Mutating a minibinder against RaiA

The target is the ribosome-associated translation inhibitor RaiA from a Candidatus Moranbacteria bacterium.

Target sequence: MNIEFYHKNITSLGDATRAYVEEKLEALEKQTDIRDASVDIAQNKDGMFVMHVTVRAASGTEYNAEETQESVNACVDIIQDELRTQIRRDREKTRDLKRRGGRSLKKKMTIDTNARF

Starting binder: PPESEERIQELMRQLRRLMTPEDFRELQRTMEHRREYYERRPPPPPDDDDDDYYEEDEDDYYRSALRFLRRLLRYALRQQ

Predicted complex (target, then binder):
Amino acid sequence: MNIEFYHKNITSLGDATRAYVEEKLEALEKQTDIRDASVDIAQNKDGMFVMHVTVRAASGTEYNAEETQESVNACVDIIQDELRTQIRRDREKTRDLKRRGGRSLKKKMTIDTNARF
Amino acid sequence: PPESEERIQELMRQLRRLMTPEDFRELQRTMEHRREYYERRPPPPPDDDDDDYYEEDEDDYYRSALRFLRRLLRYALRQQ
């Protein structure tokens, strides 16, 4: 997994913080094959860190998350959870579409002309 | 376990010698953050427990902290 860092209005990350971010994002590879990630980090006027992460899966799907917190480490923790949730929902949706594609639309069309509850 | 905490402290002492005081303070903050994260992990959603069983391989705090510190120490020693 290739991770690119982009910094705006901030000195570059220290080694410990960068390694922590890399570790948290690399853990996403357990859920799906990931080609690369882009990490955008800025600091706003209040001194809070704004972090944007874009993860591109080998399938071509892009997952995005953004968070603002007092530290970069706090940002990436929340972003990791958000991205894990997005990947999980996407996998469930794909599995459900395969199962439903030939059956589910038929049932919907047949059943619900009368009962709107 | 006390043995794992002792190993963490030994690695931290080695890194303190190889880092500037500023970089080492950042490492200390990162380790503090890591410990707090593991103590306050939110419970997983119950109906989505088919997360490929690999969440158990994310390990406890000690195993992940030791792996992180050993990786960082290898980088610091290469810079010498």
């Amino acid at each position: 997994m290739n991770i690119e860092f982009y910094h705006k209005n901030i000195t570059s990350l220290g080694d410990a913080t960068r390694a922590y971010v890399e570790e948290k994002l690399e853990a996403l590879e357990k859920q799906t094959d990931i080609r690369d990630a882009s990490v955008d980090i800025a600091q706003n006027k209040d001194g809070m860190f704004v972090m944007h992460v874009t993860v591109r899966a080998a399938s071509g799907t892009e997952y995005n998350a953004e968070e603002t917190q007092e530290s970069v480490n706090a940002c990436v923790d929340i972003i990791q959870d958000e991205l894990r949730t997005q990947i999980r929902r996407d996998r469930e949706k794909t599995r459900d579409l395969k199962r439903r594609g030939g059956r589910s639309l038929k049932k919907k069309m047949t059943i619900d002309t009368n009962a709107r509850f | 376990p006390p043995e794992s905490e002792e190993r963490i402290q030994e690695l931290m002492r080695q890194l303190r010698r190889l880092m500037t005081p500023e970089d080492f303070r950042e490492l200390q903050r990162t380790m503090e953050h890591r410990r707090e994260y593991y103590e306050r992990r939110p419970p997983p959603p119950p109906d989505d427990d088919d997360d490929d069983y690999y969440e158990e391989d994310e390990d406890d705090y000690y195993r992940s902290a030791l792996r992180f510190l050993r990786r960082l120490l290898r980088y610091a020693l290469r810079q010498q």

Every structure and effect described here is a computed prediction, untested by experiment.

1. If you try E26Q in the binder, what do you anticipate for binding? A predicted decline. Glu26, on binder helix 2, hydrogen-bonds to the backbone of target Gly14 and Thr17 and to the Thr17 side chain. Gln keeps only the side-chain bond and the pose shifts, suggesting that this backbone prefers a charged acceptor. The starting design remains the baseline, the best so far.

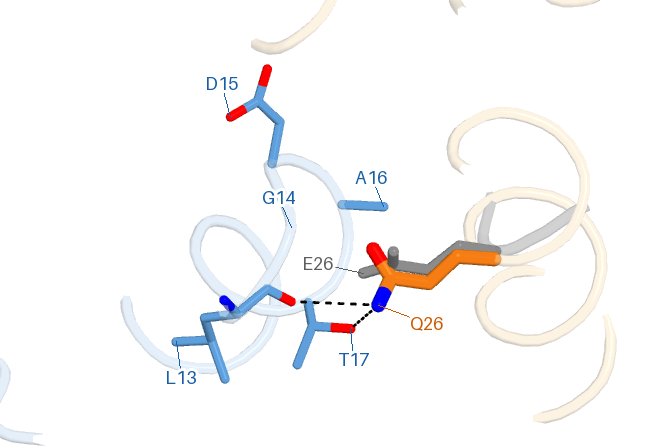
E26Q, with the old side chain gray, the new one orange and target residues Leu13 to Thr17 blue. Each close-up shows one of several predicted models, with close polar atoms joined by dashes; the text follows the consensus of the predictions, so the two can differ.

2. How would you characterise the effect of E26R with T30V? Strongly unfavourable, in the prediction. Binder Glu26 supplies hydrogen bonds and Thr30 rests against target Tyr20, whereas the mutant cannot be placed reliably. Charge reversal is a plausible cause, but the mutations are not separated.

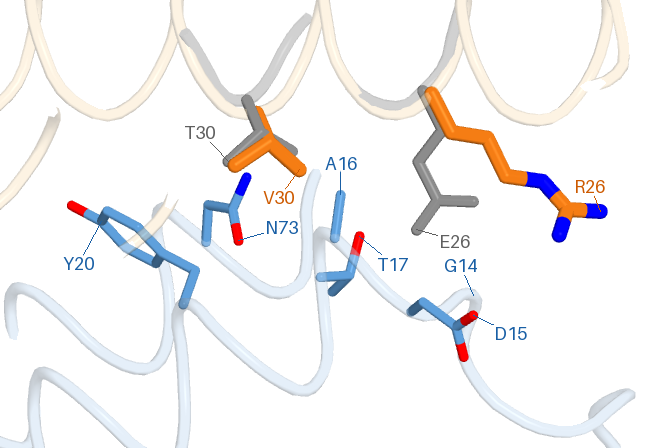
E26R and T30V laid onto the earlier pose, near target Gly14, Thr17 and Tyr20.

3. Does D47E strengthen or weaken the complex? It is predicted to strengthen it, and joins the baseline. Neither Asp nor Glu in this binder loop keeps a lasting contact, so local contacts don't explain the gain. The pose does shift, and binder Tyr75 gains a hydrogen bond to target Arg18.

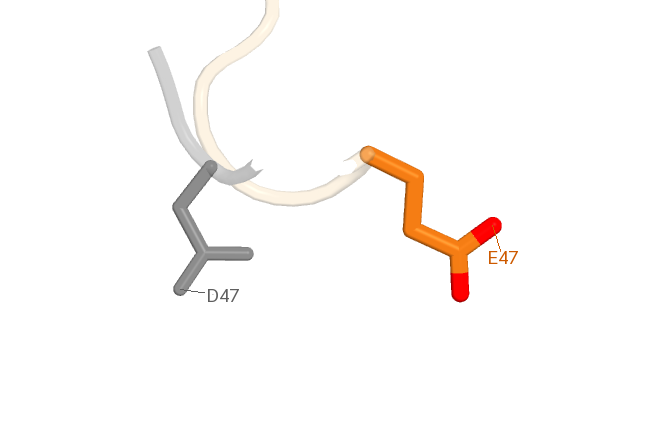
D47E, with the old binder laid onto the new pose and no target residue close enough to draw.

4. With F68W, is binding tightened or loosened? Greatly loosened, by the look of the model. Phe68, on binder helix 3, lies against target Ala16, Ala19 and Tyr20. Trp hydrogen-bonds to the Ala16 backbone, but the pose shifts. Despite new contacts elsewhere, binder Arg34 and Tyr75 lose their links to target Glu23 and Arg18. The larger ring may fit poorly in this baseline.

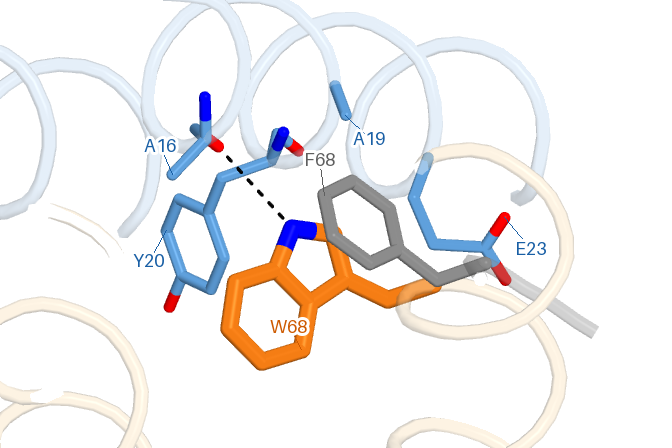
F68W beside target Ala16, Ala19, Tyr20 and Glu23.

5. What would you expect from Y37F? A decline in predicted binding. Either ring on binder helix 2 leans on target Asp77, but removing the hydroxyl costs contacts elsewhere, including binder His33's packing against that same aspartate. The hydroxyl may suit these polar surroundings.

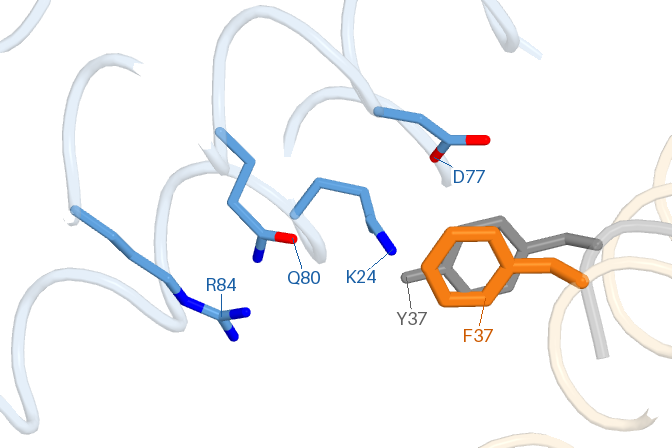
Y37F with target Lys24, Asp77, Gln80 and Arg84.

6. What is the effect of H33N? Very unfavourable: modelled binding suffers badly. Binder His33 nestles among target Tyr20, Asn73, Ala74 and Asp77, hydrogen-bonding to Asp77 and the Asn73 backbone. With Asn, no dependable pose emerges. An amide can also form hydrogen bonds, but probably cannot match the ring's reach and packing.

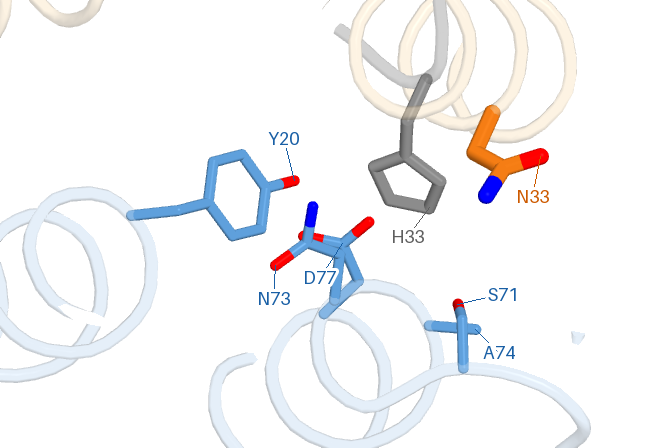
H33N among target Tyr20, Asn73, Ala74 and Asp77.

7. Do E26F and R34K together strengthen or weaken the complex? They weaken it, according to the prediction. Binder Lys34 preserves arginine's contact with target Tyr20 and its salt bridge to Glu23. Binder Phe26, however, gives up the bonds to target Thr17 and only grazes Ala16, making it the likelier cause.

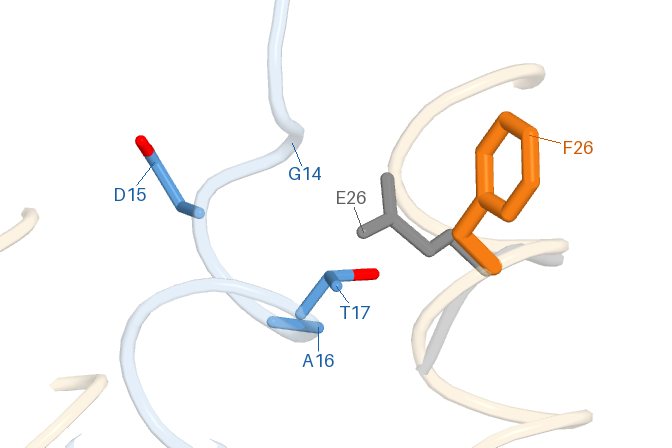
E26F beside target Gly14 to Thr17.

8. Does L27N tighten or loosen binding? The model has it much looser. Binder Leu27 covers target Ala16, which Asn scarcely reaches, and binder Tyr75 loses its bond to target Arg18. A polar amide may be poorly tolerated beside alanine's methyl group, which offers it no hydrogen-bond partner.

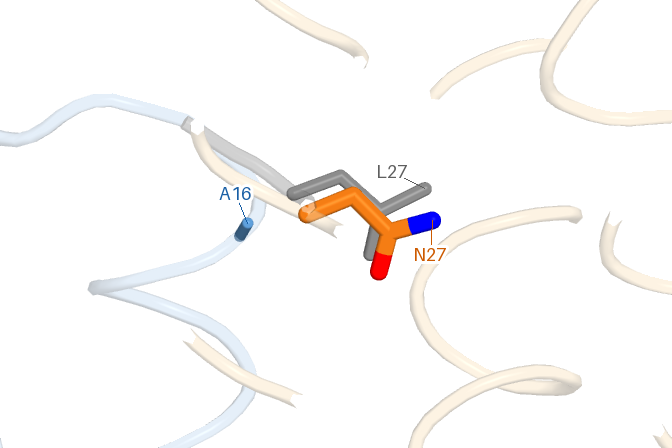
L27N next to target Ala16.

9. If you try Y75K, what happens to binding? A predicted improvement, and the mutation is kept. Tyr75, on binder helix 3, touches target Asp15 and hydrogen-bonds to Arg18. Lys instead forms a salt bridge with Asp15, which apparently outweighs having its positive charge near Arg18.

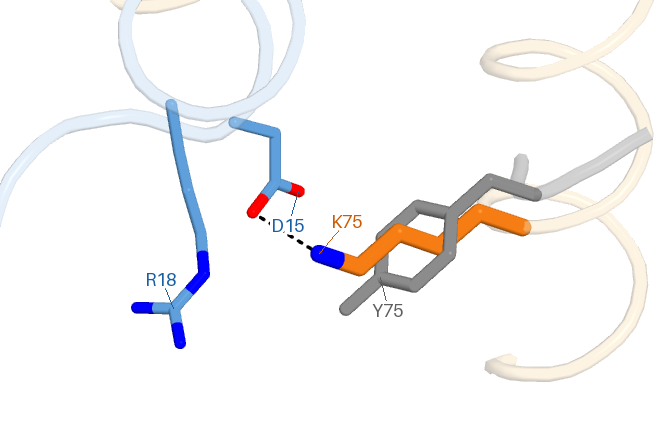
Y75K with target Asp15 and Arg18.

10. How does L27A with R34M affect binding? Favourably, in the model, and both enter the baseline. Binder Ala27 retains little contact with target Ala16, while Met34 stays against target Tyr20 but gives up the Glu23 salt bridge. Elsewhere, binder Glu26 settles against Ala16, and binder Tyr37 and Tyr38 gain hydrogen bonds to target Asp81 and Lys24. Helix 2 may sit better, though neither mutation can be credited alone.

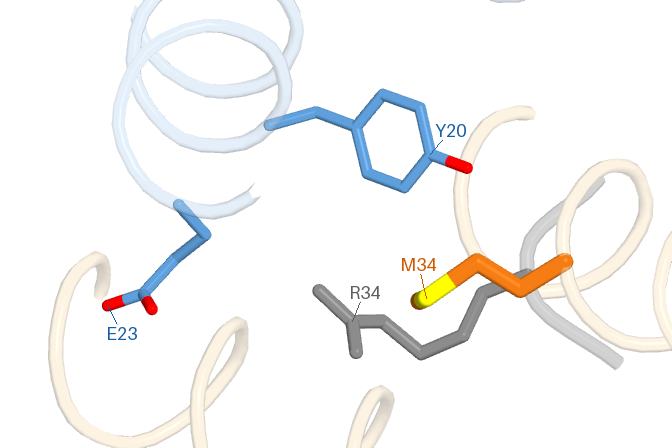
R34M beside target Tyr20 and Glu23.

11. On this baseline, does F68W strengthen or weaken the complex? Neither, the prediction says, so Phe stays. Binder Trp68 again bonds to the backbone of target Ala16, now keeping all of phenylalanine's packing. The contrast with mutant 4 suggests that tolerance for a bigger ring depends on the rest of the binder.

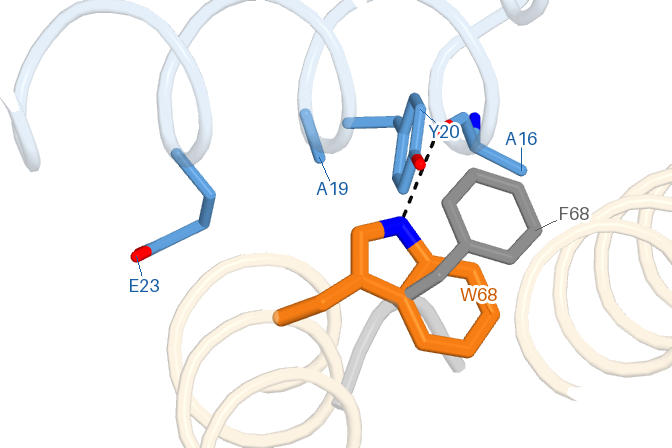
F68W with target Ala16, Ala19, Tyr20 and Glu23.

12. With E26Y and A27Y, is binding tightened or loosened? Sharply loosened, as computed. Binder Glu26 bonds to target Thr17 and Ala27 just brushes Ala16, but the mutant has no trustworthy placement. Losing the carboxylate and crowding in adjacent large rings could both contribute.

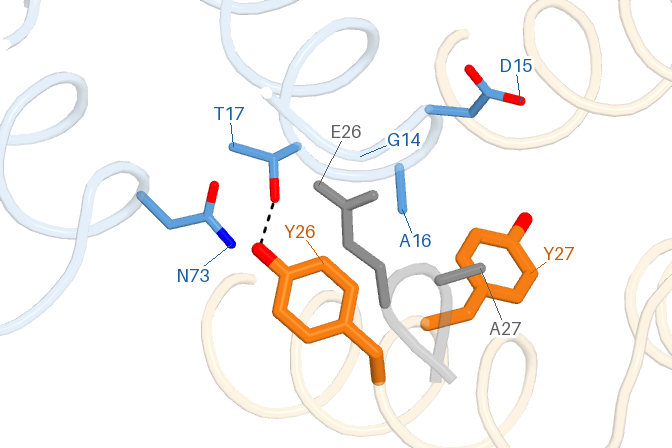
E26Y and A27Y near target Gly14 to Thr17 and Asn73.

13. What do you anticipate from H33F with R71K? A predicted decline. Binder Lys71 keeps arginine's salt bridges to the target's Glu22, Glu23 and Glu26. Binder Phe33 occupies histidine's site but cannot hydrogen-bond to target Asp77. That loss is the likelier explanation, although neither mutation is tested alone.

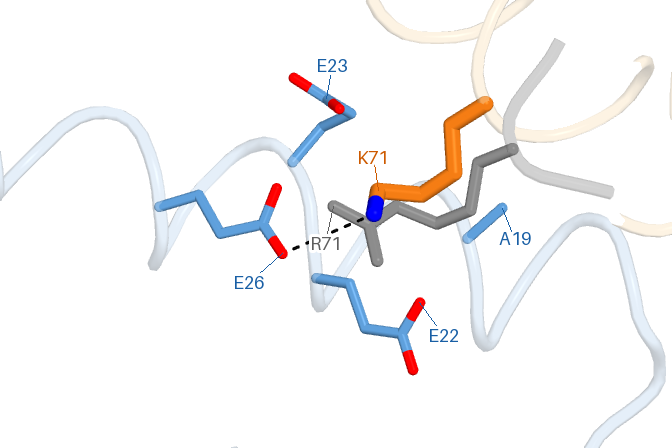
R71K facing target Ala19, Glu22, Glu23 and Glu26.

14. How would you characterise D48E with E56S? Neutral: predicted binding is about the same, and neither is kept. Binder loop position 48 holds no persistent contact either way, and Ser56 loses only glutamate's faint touch on target Lys30. That lysine gains a salt bridge from binder Asp59, perhaps offset by binder Arg63 coming close.

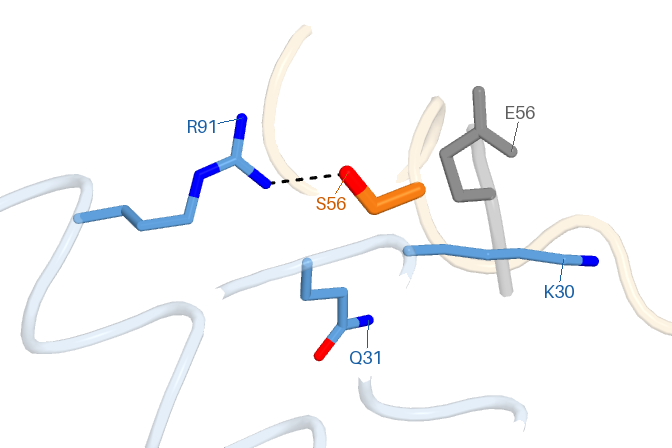
E56S with target Lys30, Gln31 and Arg91.

15. Does E26Y alone strengthen or weaken the complex? It weakens the modelled complex. Like Phe before it, binder Tyr26 loses the bonds to target Thr17 and merely skims Ala16. The drop is smaller than in mutant 12, suggesting that A27Y adds to the damage there.

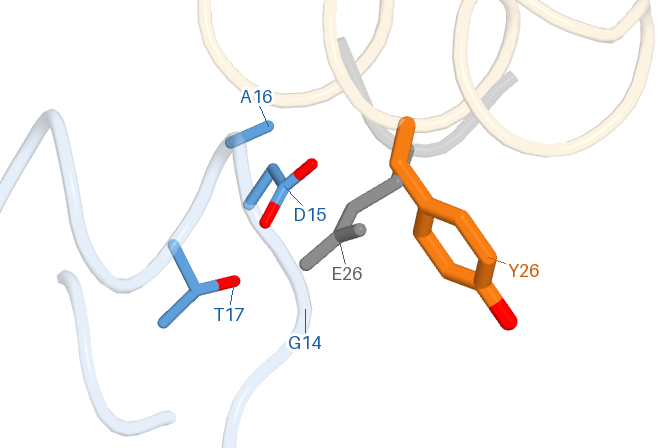
E26Y beside target Gly14 to Thr17.

16. With D48E alone, is binding tightened or loosened? Seemingly neither, in the prediction, and the baseline stands. This binder loop residue keeps its charge and finds no regular partner on the target at either length.

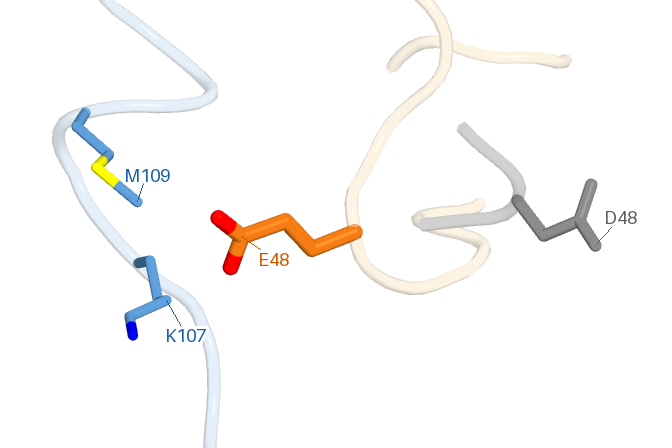
D48E, with the old binder laid onto the new pose, near target Lys107 and Met109.

The best design overall is mutant 10, which carries L27A, R34M, D47E and Y75K and is predicted to bind far better than the start.

Final binder: PPESEERIQELMRQLRRLMTPEDFREAQRTMEHMREYYERRPPPPPEDDDDDYYEEDEDDYYRSALRFLRRLLRKALRQQ

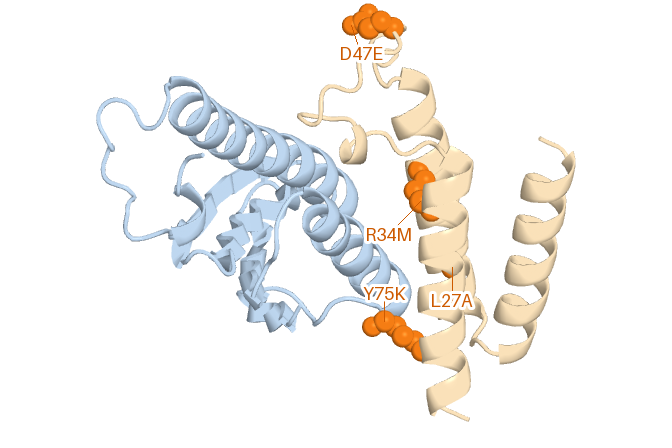
The final complex, with the target pale blue, the binder pale orange and the mutated side chains as orange spheres.

So what does RaiA want? On binder helix 2, the predictions favour Glu26 for hydrogen bonds to target Thr17, and His33 as a ring that both packs and bonds to target Asp77. Binder Thr30 and Met34 lie against target Tyr20, while Tyr37 and Tyr38 offer hydroxyls to target Asp81 and Lys24. Binder position 27 seems to suit a nonpolar side chain, with Ala sufficient alongside Met34.

On helix 3, they favour hydrophobic Phe68 and Leu72 over target Ala16 and Ala19, and positive charges at 71 and 75 facing the target's acidic residues. In the final model, binder Lys75 pairs with target Glu22 rather than Asp15. In the binder's loop, Glu47 is favoured for reasons that remain unclear.

The predictions argue against replacing binder Glu26 or His33, removing the Tyr37 hydroxyl, or putting Asn, and possibly a bulky ring, at 27. Enlarging Phe68 to Trp is neutral at best.